# Shaping a nanobody against a bacterial NYN domain-containing protein

Target, possibly a single domain of the protein: MQKPLDNFAYIDNTNLYKGCKAEGFKVDYIKFRRYLTERHKVKIAYMFIGFVAGNEEMYKQFQEWGYTLIFKPTIPNEGAIKGNCDAELVLQATIDFYEKKYEQAIIVTSDGDFACLVKFLQKSNSLGAILSPRLSERCSSLLKRIGVKITFLPEVKNLIEYIK

Starting nanobody: QVQLQESGGGLVQPGGSLRLSCAASGRTSNILIASWFRQAPGKEREFVATALWVLGMIFYADSVQGRFTVSRDNAKNTVYLQMNSLKPEDTAVYYCAIYAQVNKPNAYRYWGQGTQVTVSS

The site is largely helical and hydrophobic, running from target A87 through V90, L91, T94, I95 and Y98 to E99, with C116, L117 and F120 alongside. All three nanobody CDR loops touch it. Numbering is sequential along each chain and follows no antibody scheme. All structures and binding effects here are computed, and none was measured.

## CDR1, CDR3 and the CDR2 flank

The first candidate is L32->I + R109->Y. Binder L32 rests against target Y98, while binder R109 grazes target I95. The pair ranks lower than the start and yields no reliable pose, so neither swap can be singled out. The starting design remains the parent sequence, on which the next candidate is built and judged.

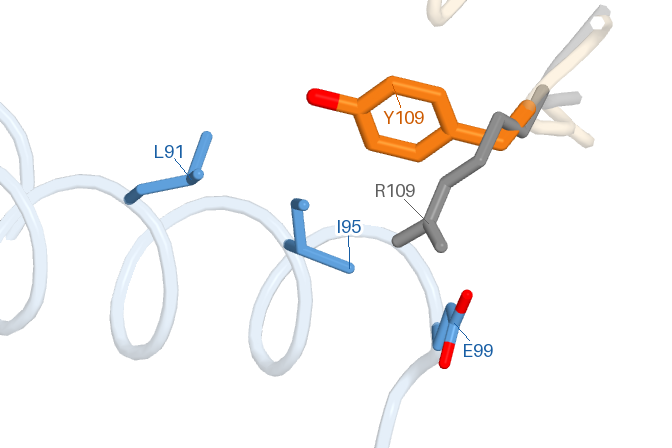
R109->Y overlaid on the parent pose near target L91, I95 and E99, with the old side chain gray, the new one orange and target residues blue. In every panel, a dashed line is a polar contact in that particular model; the discussion ignores those that don't recur across predictions.

Y99->M replaces a CDR3 tyrosine that lies against target I95 and Y98 and hydrogen-bonds to E99. The swap is expected to hurt. The methionine's placement is uncertain; in this background, it may not make up for the lost ring and hydroxyl.

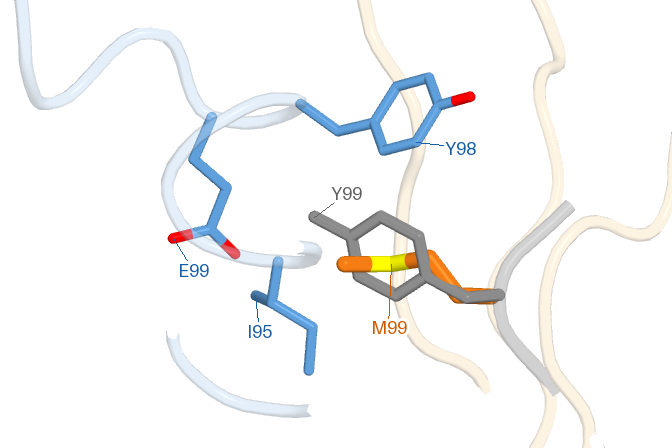
Y99->M overlaid on the parent pose, with target I95, Y98 and E99.

F59->S + Y99->F removes that same hydroxyl, along with a CDR2 ring that covers target D86, A87 and V90. The result is a predicted loss, with no dependable pose. Serine would plausibly leave that patch uncovered, though this candidate cannot separate the two swaps.

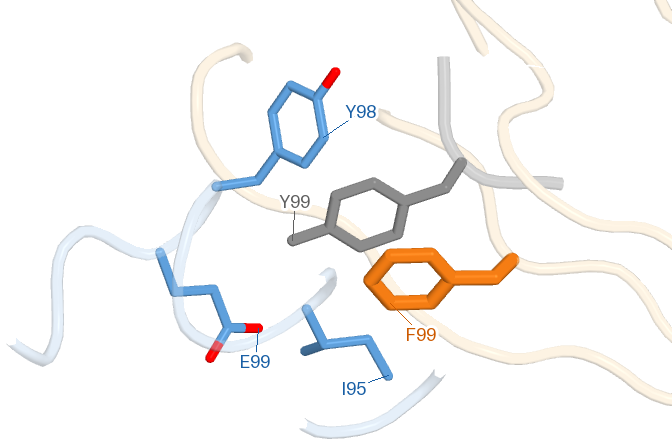
Y99->F beside target I95, Y98 and E99.

In L32->I + P105->G + A107->F, binder L32 starts against target Y98, binder P105 brushes Y98 and K100, and binder A107 just reaches Y98. The modelled interaction gets much stronger, and this becomes the parent sequence. I32 and F107 both press on target Y98, G105 makes no lasting contact, and binder Y99 loses its hydrogen bond to target E99. Fuller burial of the target tyrosine is a likely explanation, but the credit belongs to the set.

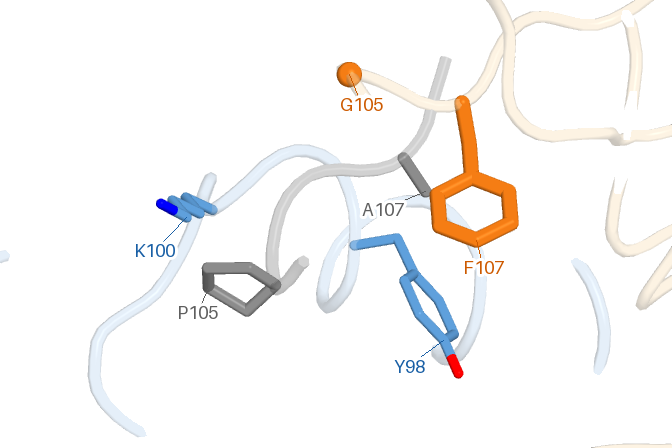
A107->F and P105->G with target Y98 and K100.

I32->M + Y99->H alters two binder residues touching target Y98, the second also meeting I95. It is predicted to be very damaging. No trustworthy pose emerges; a more polar histidine may suit target I95 poorly, or the change at binder position 32 may be responsible.

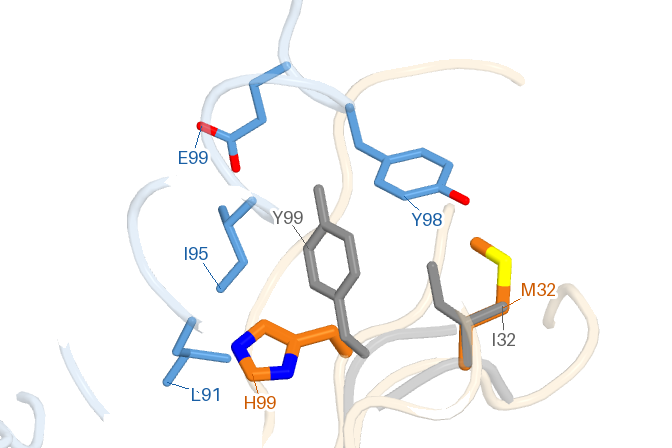
Y99->H and I32->M overlaid on the parent pose, with target L91, I95, Y98 and E99.

## CDR2 along the hydrophobic surface

V54->P changes a binder valine that contacts target Y98 and F120. The candidate ranks higher and is carried forward. Proline stays against F120, and the hydrogen bond from binder Y99 to target E99 returns. Since proline adds no contact of its own, it may act by holding CDR2 in a suitable shape.

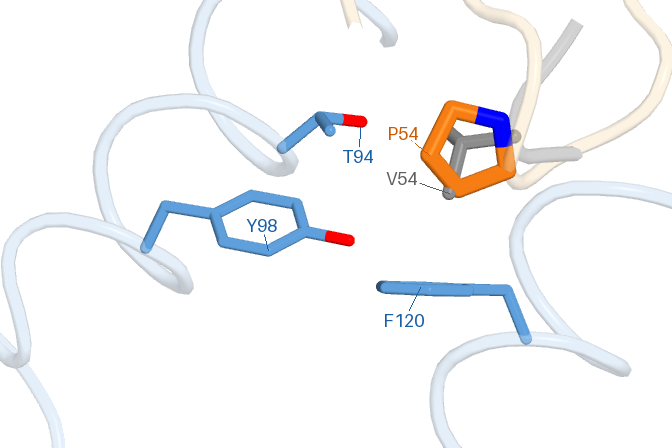
V54->P with target T94, Y98 and F120.

F59->Y adds a hydroxyl to the binder ring lying over target D86, A87 and V90. A large predicted loss follows, and the binding geometry becomes uncertain. The hydroxyl may lack room, or be costly to bury without a good hydrogen-bond partner.

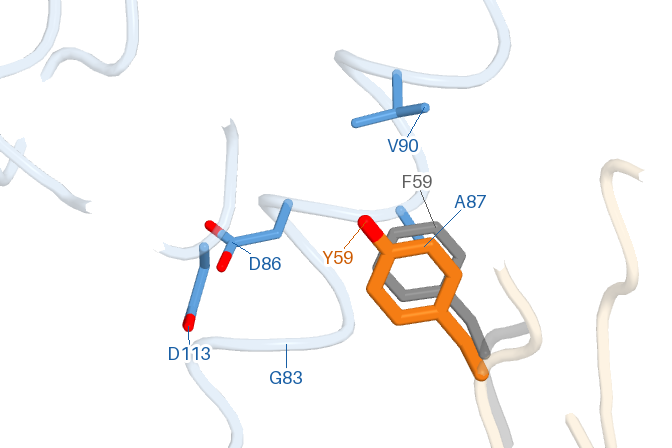
F59->Y with target G83, D86, A87, V90 and D113.

## Across target L91, I95 and E99

Next comes I33->Q + R109->F, where binder I33 sits on target L91 and binder R109 now leans on target I95. This ranks far lower. With no reliable model of the new contacts, I can only suggest that a polar amide suits L91 poorly, or that the arginine's charge is missed near target E99.

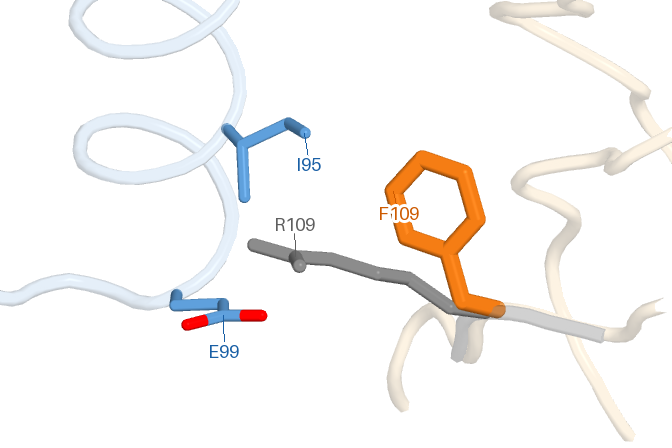
R109->F overlaid on the parent pose, with target I95 and E99.

Y99->F now comes alone, at a point where the binder tyrosine touches target I95 and E99 and hydrogen-bonds to the latter. The swap is expected to help, and it joins the parent sequence. Phenylalanine nestles against target I95, Y98 and E99. The hydrogen bond thus looks dispensable, with nonpolar packing probably mattering more. This also casts suspicion on F59->S in the earlier pair, although the background differed.

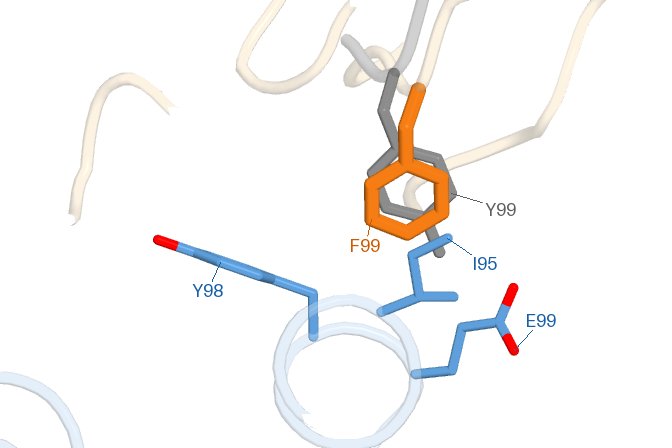
Y99->F with target I95, Y98 and E99.

L52->Y + F107->P replaces the binder leucine seated on target V90, L91 and T94, and the binder ring on target Y98. The modelled interaction gets much weaker. Y52 keeps V90 and L91 and hydrogen-bonds to the backbone of target A87, while P107 only skims target Y98 and E99. The nanobody shifts, parting its L55 from target T94 and its F59 from target D86. Crowding at position 52, the missing ring at 107, or both could outweigh the new bond.

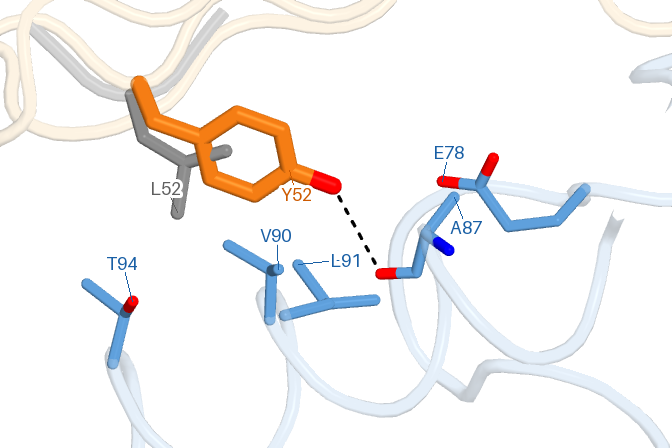
L52->Y with target E78, A87, V90, L91 and T94.

R109->Y removes a binder arginine that, in the current parent sequence, forms a salt bridge with target E99. It is predicted to be damaging. Tyrosine finds no stable partner, and the pose moves, separating binder P54 from target Y98 and binder L55 from target T94. A long, positive side chain seems to suit this edge better than a ring, consistent with both earlier pairs that changed it.

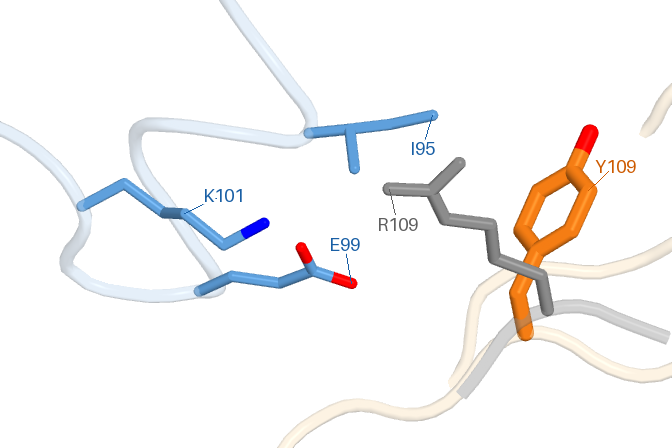
R109->Y with target I95, E99 and K101.

L52->I + F99->M revisits the binder leucine on target V90, L91 and T94 and the binder phenylalanine on target I95, Y98 and E99. This is a predicted gain, and both swaps are kept. Each new residue retains its predecessor's partners, but the nanobody settles differently: its T50 reaches target L91, while its L55 leaves T94 and its M57 leaves V90. Methionine at 99 ranked lower in the starting design, so either its value depends on its surroundings or I52 compensates for it.

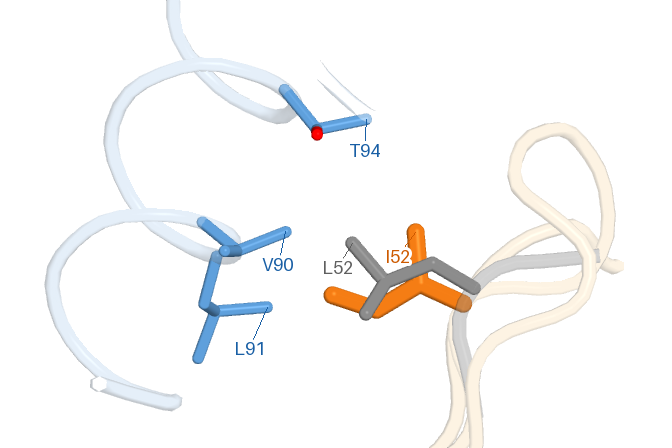
L52->I with target V90, L91 and T94.

## CDR2 at target L117 and F120

L55->W puts a bulky indole where a binder leucine meets target L117 and F120. It is expected to hurt badly. The complex cannot be modelled with confidence, perhaps because tryptophan is too large for the space.

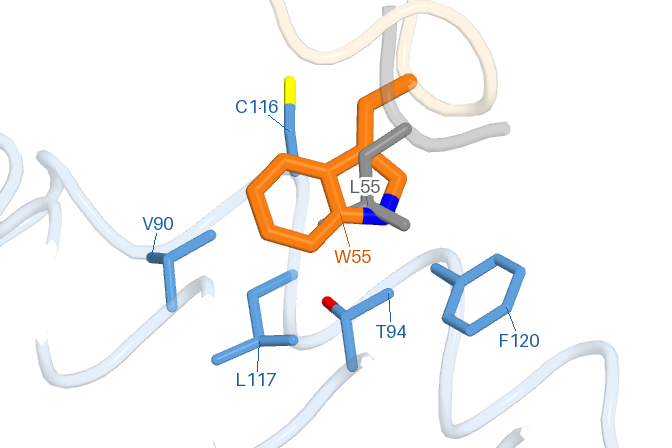
L55->W with target V90, T94, C116, L117 and F120.

L55->Y + F59->H changes the same leucine together with the binder ring now resting on target C85, A87 and V90. The pair ranks far lower and gives no clear pose. Both swaps bring polar groups to mostly nonpolar surfaces, and either could be at fault.

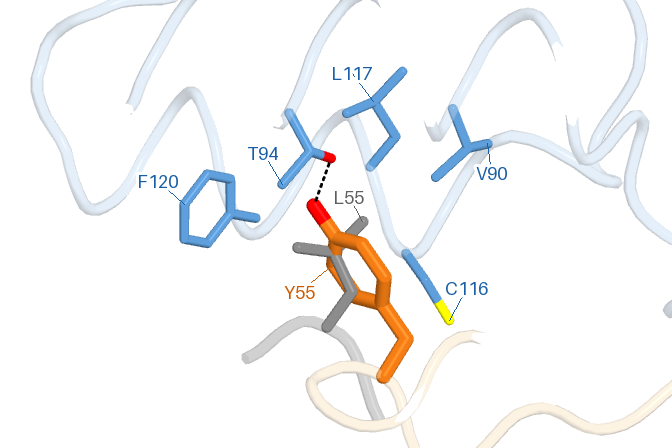
L55->Y with target V90, T94, C116, L117 and F120.

L55->F offers target L117 and F120 a purely nonpolar ring in place of leucine. The predicted loss is large. Yet phenylalanine keeps both partners and also reaches target V90, T94 and C116, so the contacts do not explain the result. Taken with the other aromatics, it suggests that leucine's size and shape matter here.

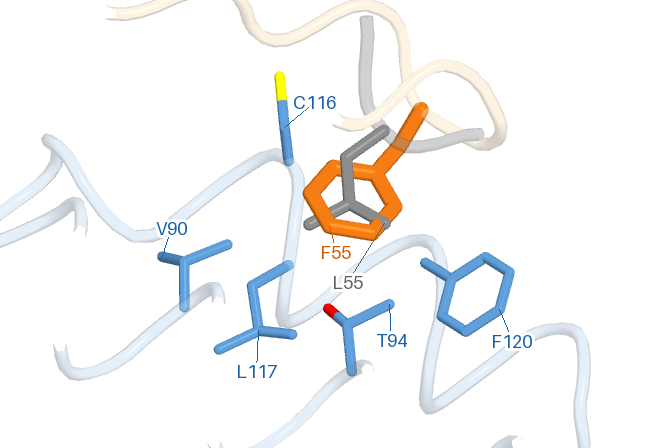
L55->F with target V90, T94, C116, L117 and F120.

## The whole interface

The best design is the parent sequence left by L52->I + F99->M. It ranks far higher than the start, from which it differs by L32->I + L52->I + V54->P + Y99->M + P105->G + A107->F. Its interface is confidently predicted and includes a framework contact, binder F47 on target P73.

Final nanobody: QVQLQESGGGLVQPGGSLRLSCAASGRTSNIIIASWFRQAPGKEREFVATAIWPLGMIFYADSVQGRFTVSRDNAKNTVYLQMNSLKPEDTAVYYCAIMAQVNKGNFYRYWGQGTQVTVSS

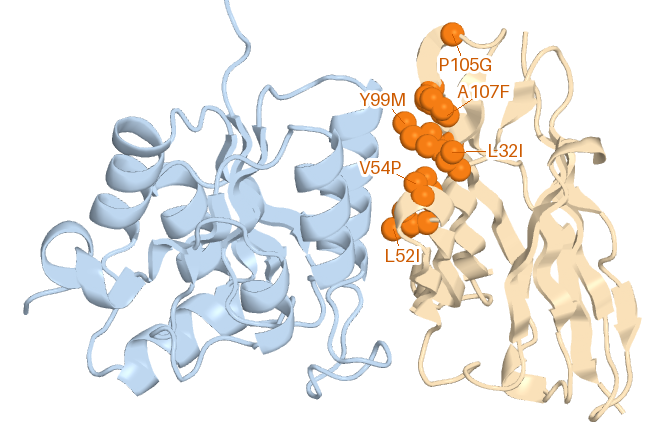
The final complex, with the target pale blue, the binder pale orange and side chains that differ from the start as orange spheres.

The predictions favor a closely fitted hydrophobic face. At its center, aliphatic binder I33 and I52 cover target L91 and T94, with binder T50 also on L91. Target Y98 is surrounded by binder I32, P54, M99 and F107. Proline at 54 has support on its own, whereas I32, G105 and F107 are supported only together. Binder position 99 does well with nonpolar packing on target I95, Y98 and E99, from phenylalanine or, alongside I52, methionine.

The models also favor keeping the binder's leucine at 55 against target L117 and F120, its plain phenyl ring at 59 over A87 and V90, and its arginine at 109 near I95 and E99. They disfavor aromatics at 55 or 109 and tyrosine at 59. On the weaker evidence of paired swaps, they also disfavor serine or histidine at 59, glutamine at 33, histidine at 99, tyrosine at 52 and proline at 107. On this surface, an extra hydrogen bond or a broader contact does not ensure stronger predicted binding.